Tuning a minibinder against an archaeal TATA-binding protein homolog

The starting design is a 93-residue minibinder with both helices and strands. Its target is a homolog of the TATA-binding transcription initiation factor from Halobacterium salinarum NRC-34001.

Target sequence: MEDPKDTITIENVVASTAIEQELDLSRVAMDLEGADYDPEQFPGLVYRLDEPSVVALLFGSGKLVITGGKHPVDAEHAVDTIDSRLEDLGLLDGYGDRAK

Starting design: SIEEAYERFMRKVIEYLGNNDDNPNSTLKFMKRQFKKFLKELGLEDLADAVEFKVETLDRGKGRKLPVFIIMAKAADDDDADIANEILSLINQ

In silico complex, binder last:
Amino acid sequence: MEDPKDTITIENVVASTAIEQELDLSRVAMDLEGADYDPEQFPGLVYRLDEPSVVALLFGSGKLVITGGKHPVDAEHAVDTIDSRLEDLGLLDGYGDRAK
Amino acid sequence: SIEEAYERFMRKVIEYLGNNDDNPNSTLKFMKRQFKKFLKELGLEDLADAVEFKVETLDRGKGRKLPVFIIMAKAADDDDADIANEILSLINQ
Repeated sequence: MEDPKDTITIENVVASTAIEQELDLSRVAMDLEGADYDPEQFPGLVYRLDEPSVVALLFGSGKLVITGGKHPVDAEHAVDTIDSRLEDLGLLDGYGDRAK
Repeated sequence: SIEEAYERFMRKVIEYLGNNDDNPNSTLKFMKRQFKKFLKELGLEDLADAVEFKVETLDRGKGRKLPVFIIMAKAADDDDADIANEILSLINQ
């Protein structure tokens, strides 16, 4: 039956990590299909994932926030997926990777 | 609306996380404060005691750590379950 009120365990996760480099969010938005970047409304780039179903927020500083997962491992999978996608698009190689 | 209020709450949390990478305790305090404001905007202040915040730090291998902040319903009755289900529905949109 589709009445989940009495049987639902409700969880929502938010995770934060840093990619160890700065990101050009305008360029990420151009290369990463389905990403939304409107700094007038939100300073981060919004990217939705399906598996697991989460929303990722990428910031120019390299900070990455994952929200919407049901288990902590969902956030971990999302971070790994995003790291891989940015690397595949060439957005991590040689871009903003030096320490100050 | 619940959707608009929740979006404002999450934006505050996300902006805090984007600007701070301090210890998890500071983040939890900020999240609790913002969540209480969100509930107050909706007239759901009694839900503040029905929601729990915790952090679990995952090990990503090679000593890399991922602090994961968890918002959990502690509800054991219909009123809390209805409210928590409403919130979950909105955040999964």

Every structure and binding effect described here is a computational prediction, not a measurement.

The binder's second strand pairs with a target strand, with backbone hydrogen bonds from binder F69 and I71 to target V14 and N12. Its first helix lies across the target's sheet, where binder M10, I14 and L17 cover a largely hydrophobic patch that includes target V14, F42, L57, F59 and V65. Binder L58, L66 and V68 meet a target helix, and binder R60 forms salt bridges with that helix's D80 and D83. From the binder's fourth helix, N85 and L88 rest against target I10.

Each step is compared with the working design, meaning the best one so far.

1. If P67→N is introduced, the predicted verdict for binding is improvement. The proline, in the binder's second strand, only grazes target V14, A15 and S16, whereas asparagine makes a backbone-to-backbone hydrogen bond with S16. Proline has no amide hydrogen and fits poorly in strands, so the gain may owe more to removing it than to choosing asparagine. Nearby, binder R64 gains hydrogen bonds to target T17 and A18, and binder R60 trades its salt bridge with target D83 for one with E76. The mutation joins the working design.

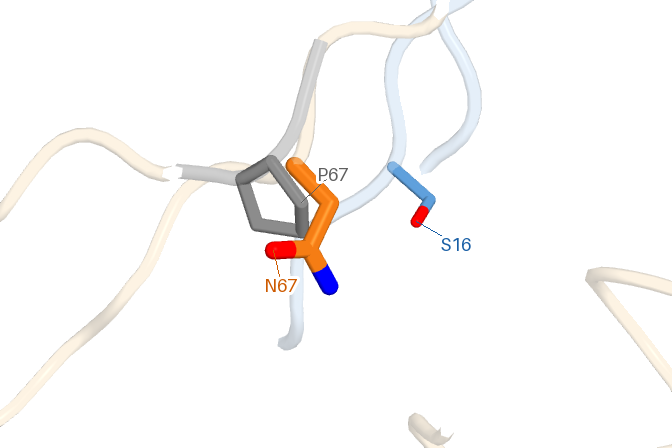
P67→N beside target S16, with the old side chain in gray, the new one in orange and the target in blue. Only one of the repeated predictions is pictured each time, with dashes for its possible hydrogen bonds; some don't hold up in repeat predictions, and the text doesn't count them.

2. For this binder, A81→R is predicted to be binding-neutral. Neither side chain keeps a steady contact with the target from this spot in the fourth helix, so the added charge has no evident partner. A few contacts shift elsewhere without a net effect, and A81 stays.

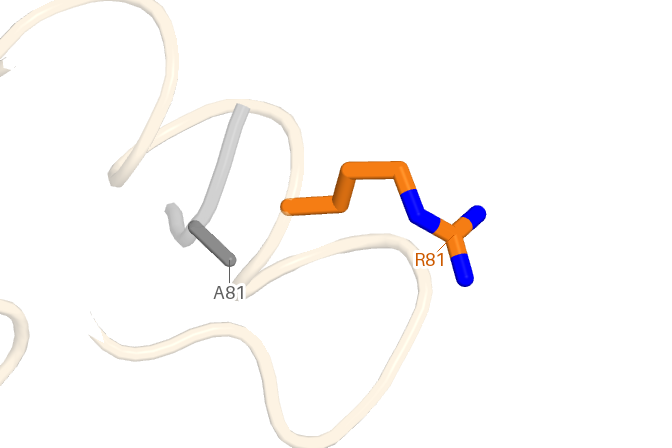
A81→R, with no target residue near enough to be drawn.

3. With N85→Q, the modelled complex seems just as tightly bound. Both amides lie against target I10, and the extra methylene finds nothing new. Binder M72 loses contact with target E11, and binder N92 loses its hydrogen bond to target N12, at no apparent cost. The working design keeps N85.

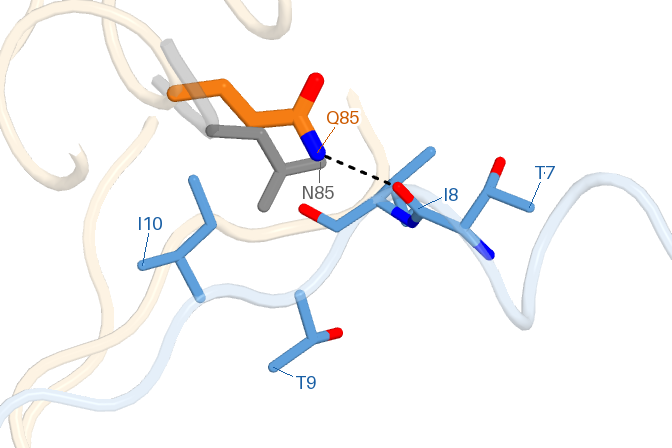
N85→Q alongside target T7, I8, T9 and I10.

4. Given I14→M, the variant is expected to fall short of the working design in binding the target. From the first helix, isoleucine nestles among target F42, L57, F59, V65 and T67. Methionine loses F59 and T67, while binder I70 and M72 come away from target E11. A compact, branched side chain probably fills this patch better than a long, flexible one, even though both are hydrophobic. I14 stays.

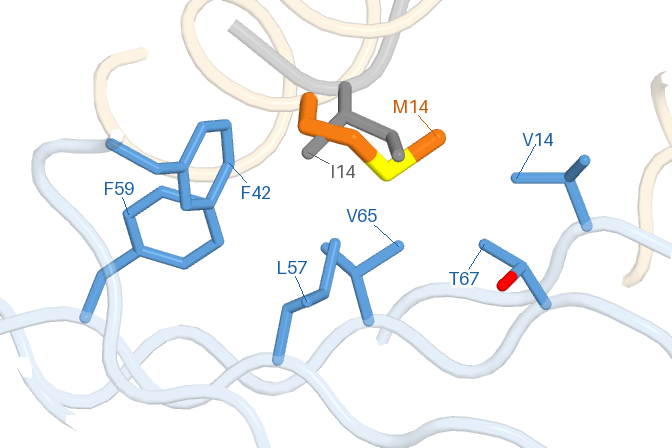
I14→M among target V14, F42, L57, F59, V65 and T67.

5. The computed consequence of A73→Q is preserved binding. This second-strand position only skims target T9 and I10 with either residue, so the longer polar side chain adds no real interface. Binder M72 again loses target E11, and the mutation is not kept.

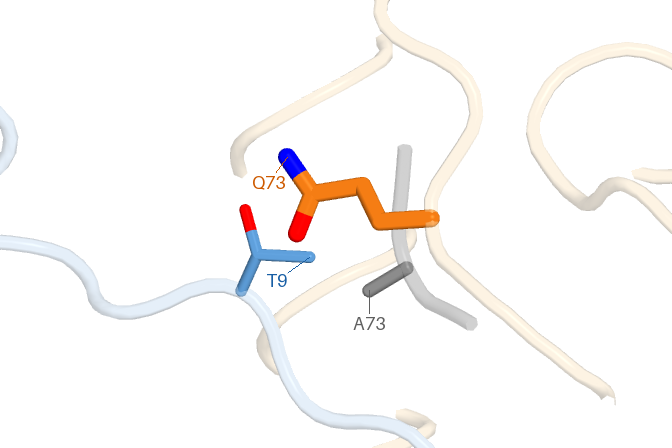
A73→Q near target T9.

6. If L66→I is introduced, the prediction is no change in binding. Leucine reaches from the second strand to target A15 and T17 in the sheet and A75, E76 and V79 in the helix. Isoleucine retains only T17 and V79, while binder M72 shifts from target E11 to T9. The thinner packing might look like a loss, and the contacts do not explain why it is tolerated. L66 stays.

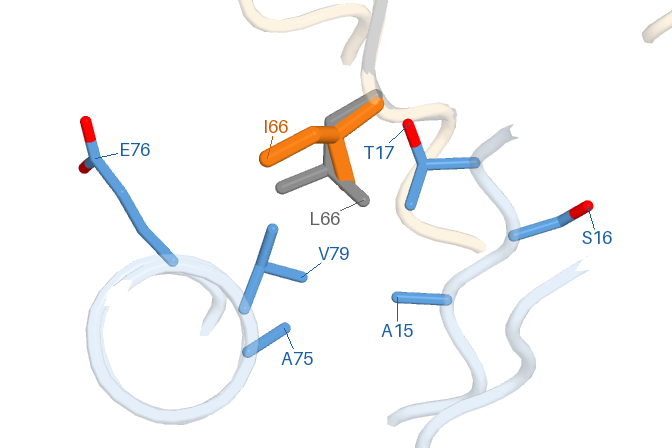
L66→I with target A15, S16, T17, A75, E76 and V79.

7. For this binder, D21→N makes no difference to predicted binding. The residue sits in a loop and scarcely reaches target K63 in either form. Aspartate has no salt bridge with that lysine to give up, which may be why removing its charge costs nothing. The working design is unchanged.

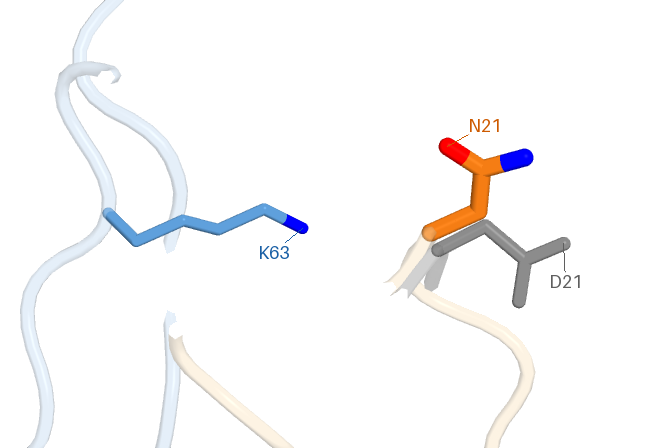
D21→N near target K63.

8. With V68→I, the modelled complex seems more tightly bound. Valine, in the second strand, contacts target A15 and P72, while isoleucine contacts P72 and A75. The extra carbon plausibly improves the fit against the target helix while preserving the beta branching that suits a strand. Binder R60 also returns to target V79 and D83 at the expense of E76, and binder N92 picks up target I10. Some packing is lost, between binder I14 and target F59 and between binder L66 and target A75. I68 is carried forward.

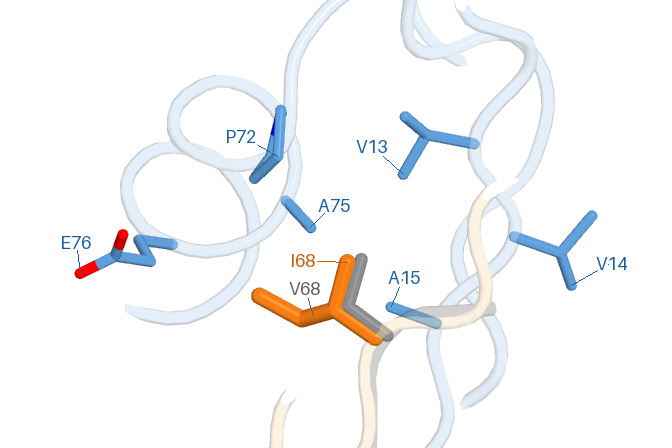
V68→I with target V13, V14, A15, P72, A75 and E76.

9. Given I71→L, the variant is expected to bind less well than the working design. The backbone hydrogen bond to target N12 survives, so the local contacts do not explain the result. The losses are farther off, where binder R60 leaves target V79 and binder N92 leaves target I10. One possibility is that leucine, with its lower preference for strands, supports the pairing less well. I71 stays.

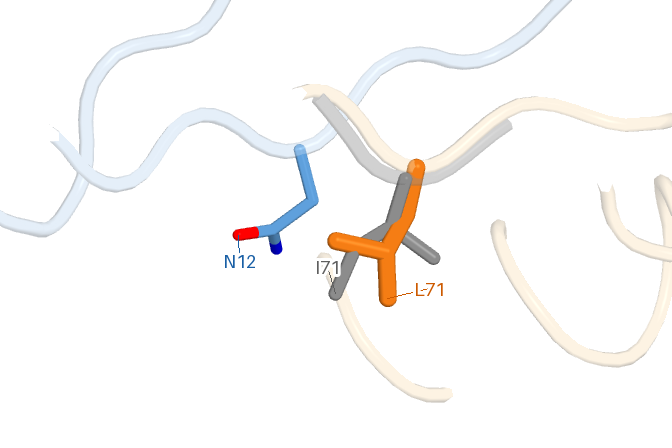
I71→L beside target N12.

10. The predicted consequence of I68→K is weakened binding. Lysine keeps target P72, exchanges A75 for A15 and forms a salt bridge with E76. Elsewhere, binder R11 loses target F42 and binder N92 gains target N12. The ion pair probably cannot repay the cost of putting a flexible, charged residue in a nonpolar niche. Valine and lysine both miss target A75, and both trail isoleucine, which stays.

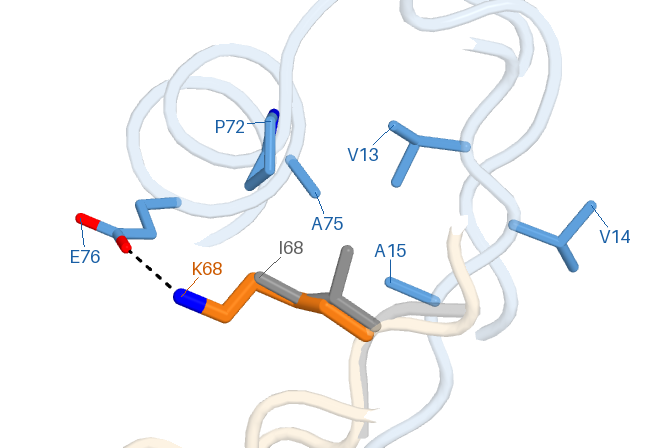
I68→K with target V13, V14, A15, P72, A75 and E76.

11. If M10→Y is introduced, the computed verdict is impaired binding. Methionine reaches from the first helix to target V14 and T67, but tyrosine holds only T67. Its helix neighbors suffer too: binder R11 loses target F42, and binder I14 loses target T67. The rigid ring may be too bulky to let the helix settle on the sheet. The mutation is dropped.

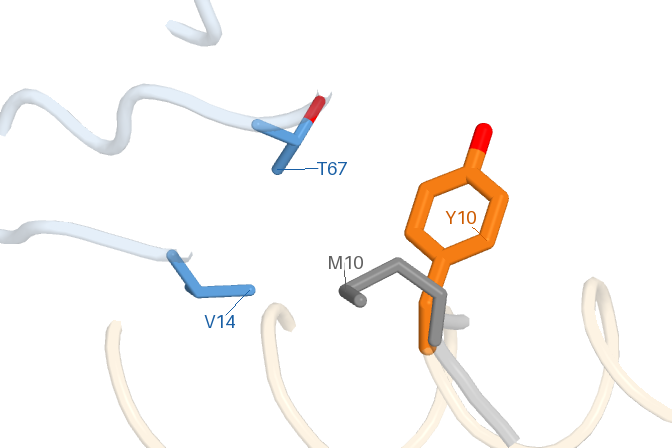
M10→Y beside target V14 and T67.

12. For this binder, M10→L + D22→N is predicted to help binding. Leucine makes only glancing contact with target V14 and T67, less than methionine does. In the binder loop, aspartate merely brushes target S16 and K63, whereas asparagine sits against S16 and hydrogen-bonds to it. Binder N85 also gains a hydrogen bond to the backbone of target I8, while binder R11 loses target F42. The new loop contact is a tempting explanation, since an amide can both donate and accept hydrogen bonds, but neither mutation is tested alone. Both enter the working design.

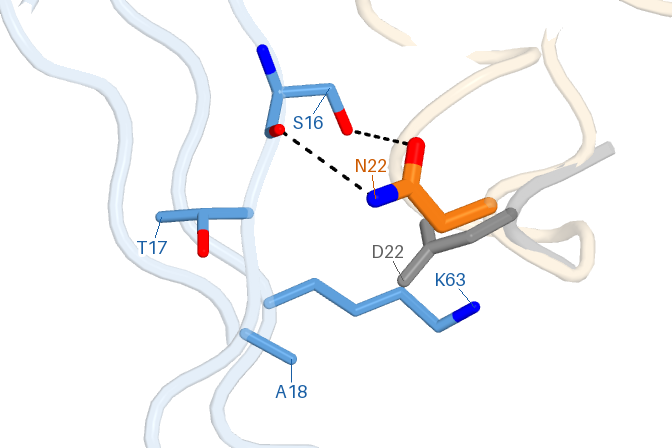
D22→N with target S16, T17, A18 and K63.

13. With A81→R + N85→L, the modelled complex seems more loosely bound. Binder position 81 still has no lasting contact with the target. Binder N85 by now hydrogen-bonds to the backbone of target I8 and I10 and lies against T9 and I10, and leucine keeps only the packing with I10. Binder S89 and N92 also lose target I10. Since A81→R is neutral in step 2, suspicion falls on the leucine, although this pair cannot settle the matter. Neither is kept.

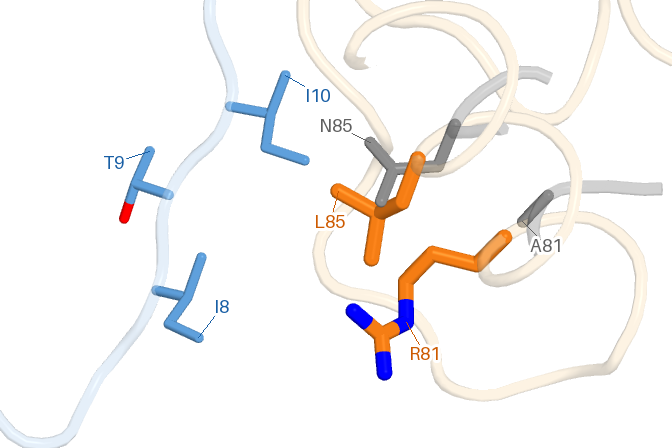
A81→R + N85→L, shown with target I8, T9 and I10.

14. Given L10→V, the variant is expected to trail the working design in binding. Valine actually makes firmer contact with target T67 than leucine does, so local packing does not account for the drop. Elsewhere, binder L88 loses target I10 and binder N92 gains target N12. Valine's poor helix propensity may be unsettling the first helix. L10 stays.

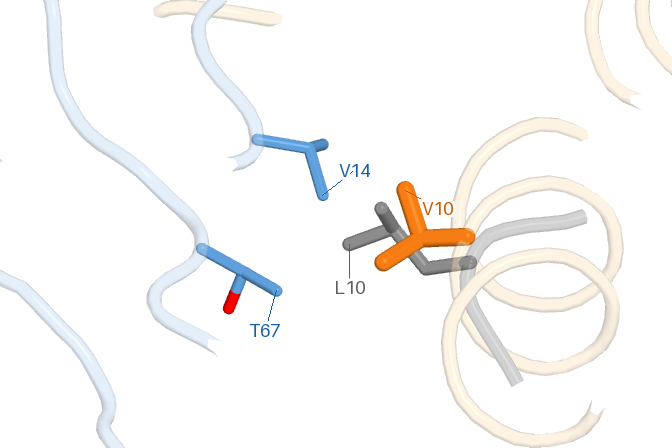
L10→V beside target V14 and T67.

15. The predicted consequence of N20→H + N85→L is weaker binding. In the binder loop, the backbone of N20 hydrogen-bonds to target K63, which histidine hardly reaches. Leucine at binder position 85 again gives up the hydrogen bonds to the backbone of target I8 and I10. Each mutation removes polar contact, so either could contribute, and both are dropped.

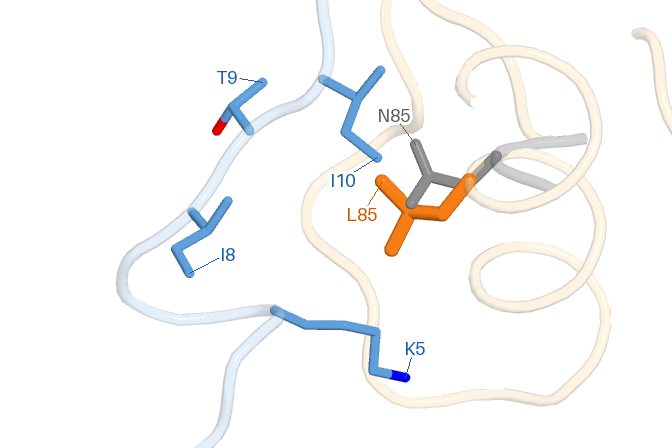
N85→L with target K5, I8, T9 and I10.

16. If N85→L is introduced alone, the predicted verdict is impairment. Leucine still leans on target I10, but the hydrogen bonds to the target backbone and the contact with T9 disappear, and binder N92 loses target I10. This mutation is therefore enough to do harm without its partners from steps 13 and 15. The likely reason is that this target loop offers backbone groups that an amide can satisfy and a hydrocarbon of similar size cannot. N85 stays.

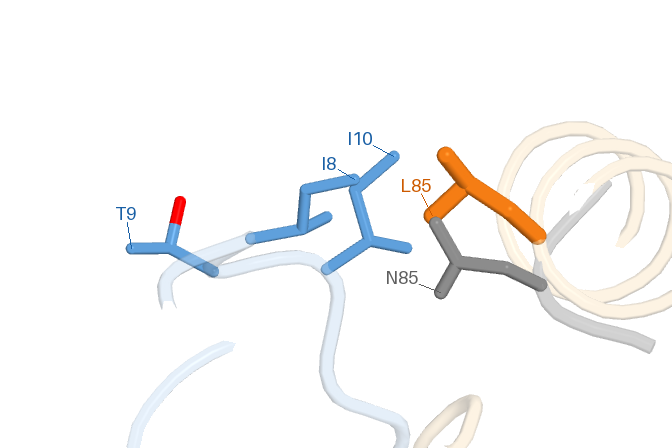
N85→L with target I8, T9 and I10.

The best design overall is the one from step 12, carrying M10→L + D22→N + P67→N + V68→I. It is predicted to bind far better than the starting design, and its interface is modelled with confidence.

Final design: SIEEAYERFLRKVIEYLGNNDNNPNSTLKFMKRQFKKFLKELGLEDLADAVEFKVETLDRGKGRKLNIFIIMAKAADDDDADIANEILSLINQ

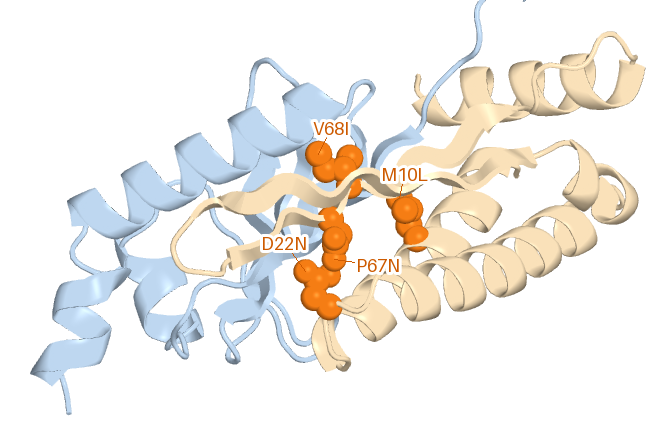
The final complex, with the target in pale blue, the binder in pale orange and the side chains that differ from the start as orange spheres.

So what does this target want? The predictions favor an extended strand pairing, with the backbones of binder N67, F69 and I71 bonded to target S16, V14 and N12. Along that binder strand, they prefer asparagine to proline at 67, isoleucine to leucine at 71, and isoleucine at 68 to fit against target P72 and A75. Position 66 accepts leucine or isoleucine.

On the binder's first helix, they favor a branched hydrophobe, isoleucine, at 14, facing the patch around target F42 and L57. At binder position 10, methionine does better than tyrosine and leucine better than valine, which suggests a medium-sized, helix-friendly side chain. Around the edges they favor amides: binder N85 for the backbone of target I8 and I10, and binder N22, tested only together with L10, for target S16.

The substitutions tried at binder positions 21, 73 and 81, which hardly engage the target, bring no predicted gain. The choices the predictions argue against are proline at 67, lysine at 68 despite its salt bridge, leucine at 71, methionine at 14, tyrosine or valine at 10, and leucine in place of the hydrogen-bonding asparagine at 85.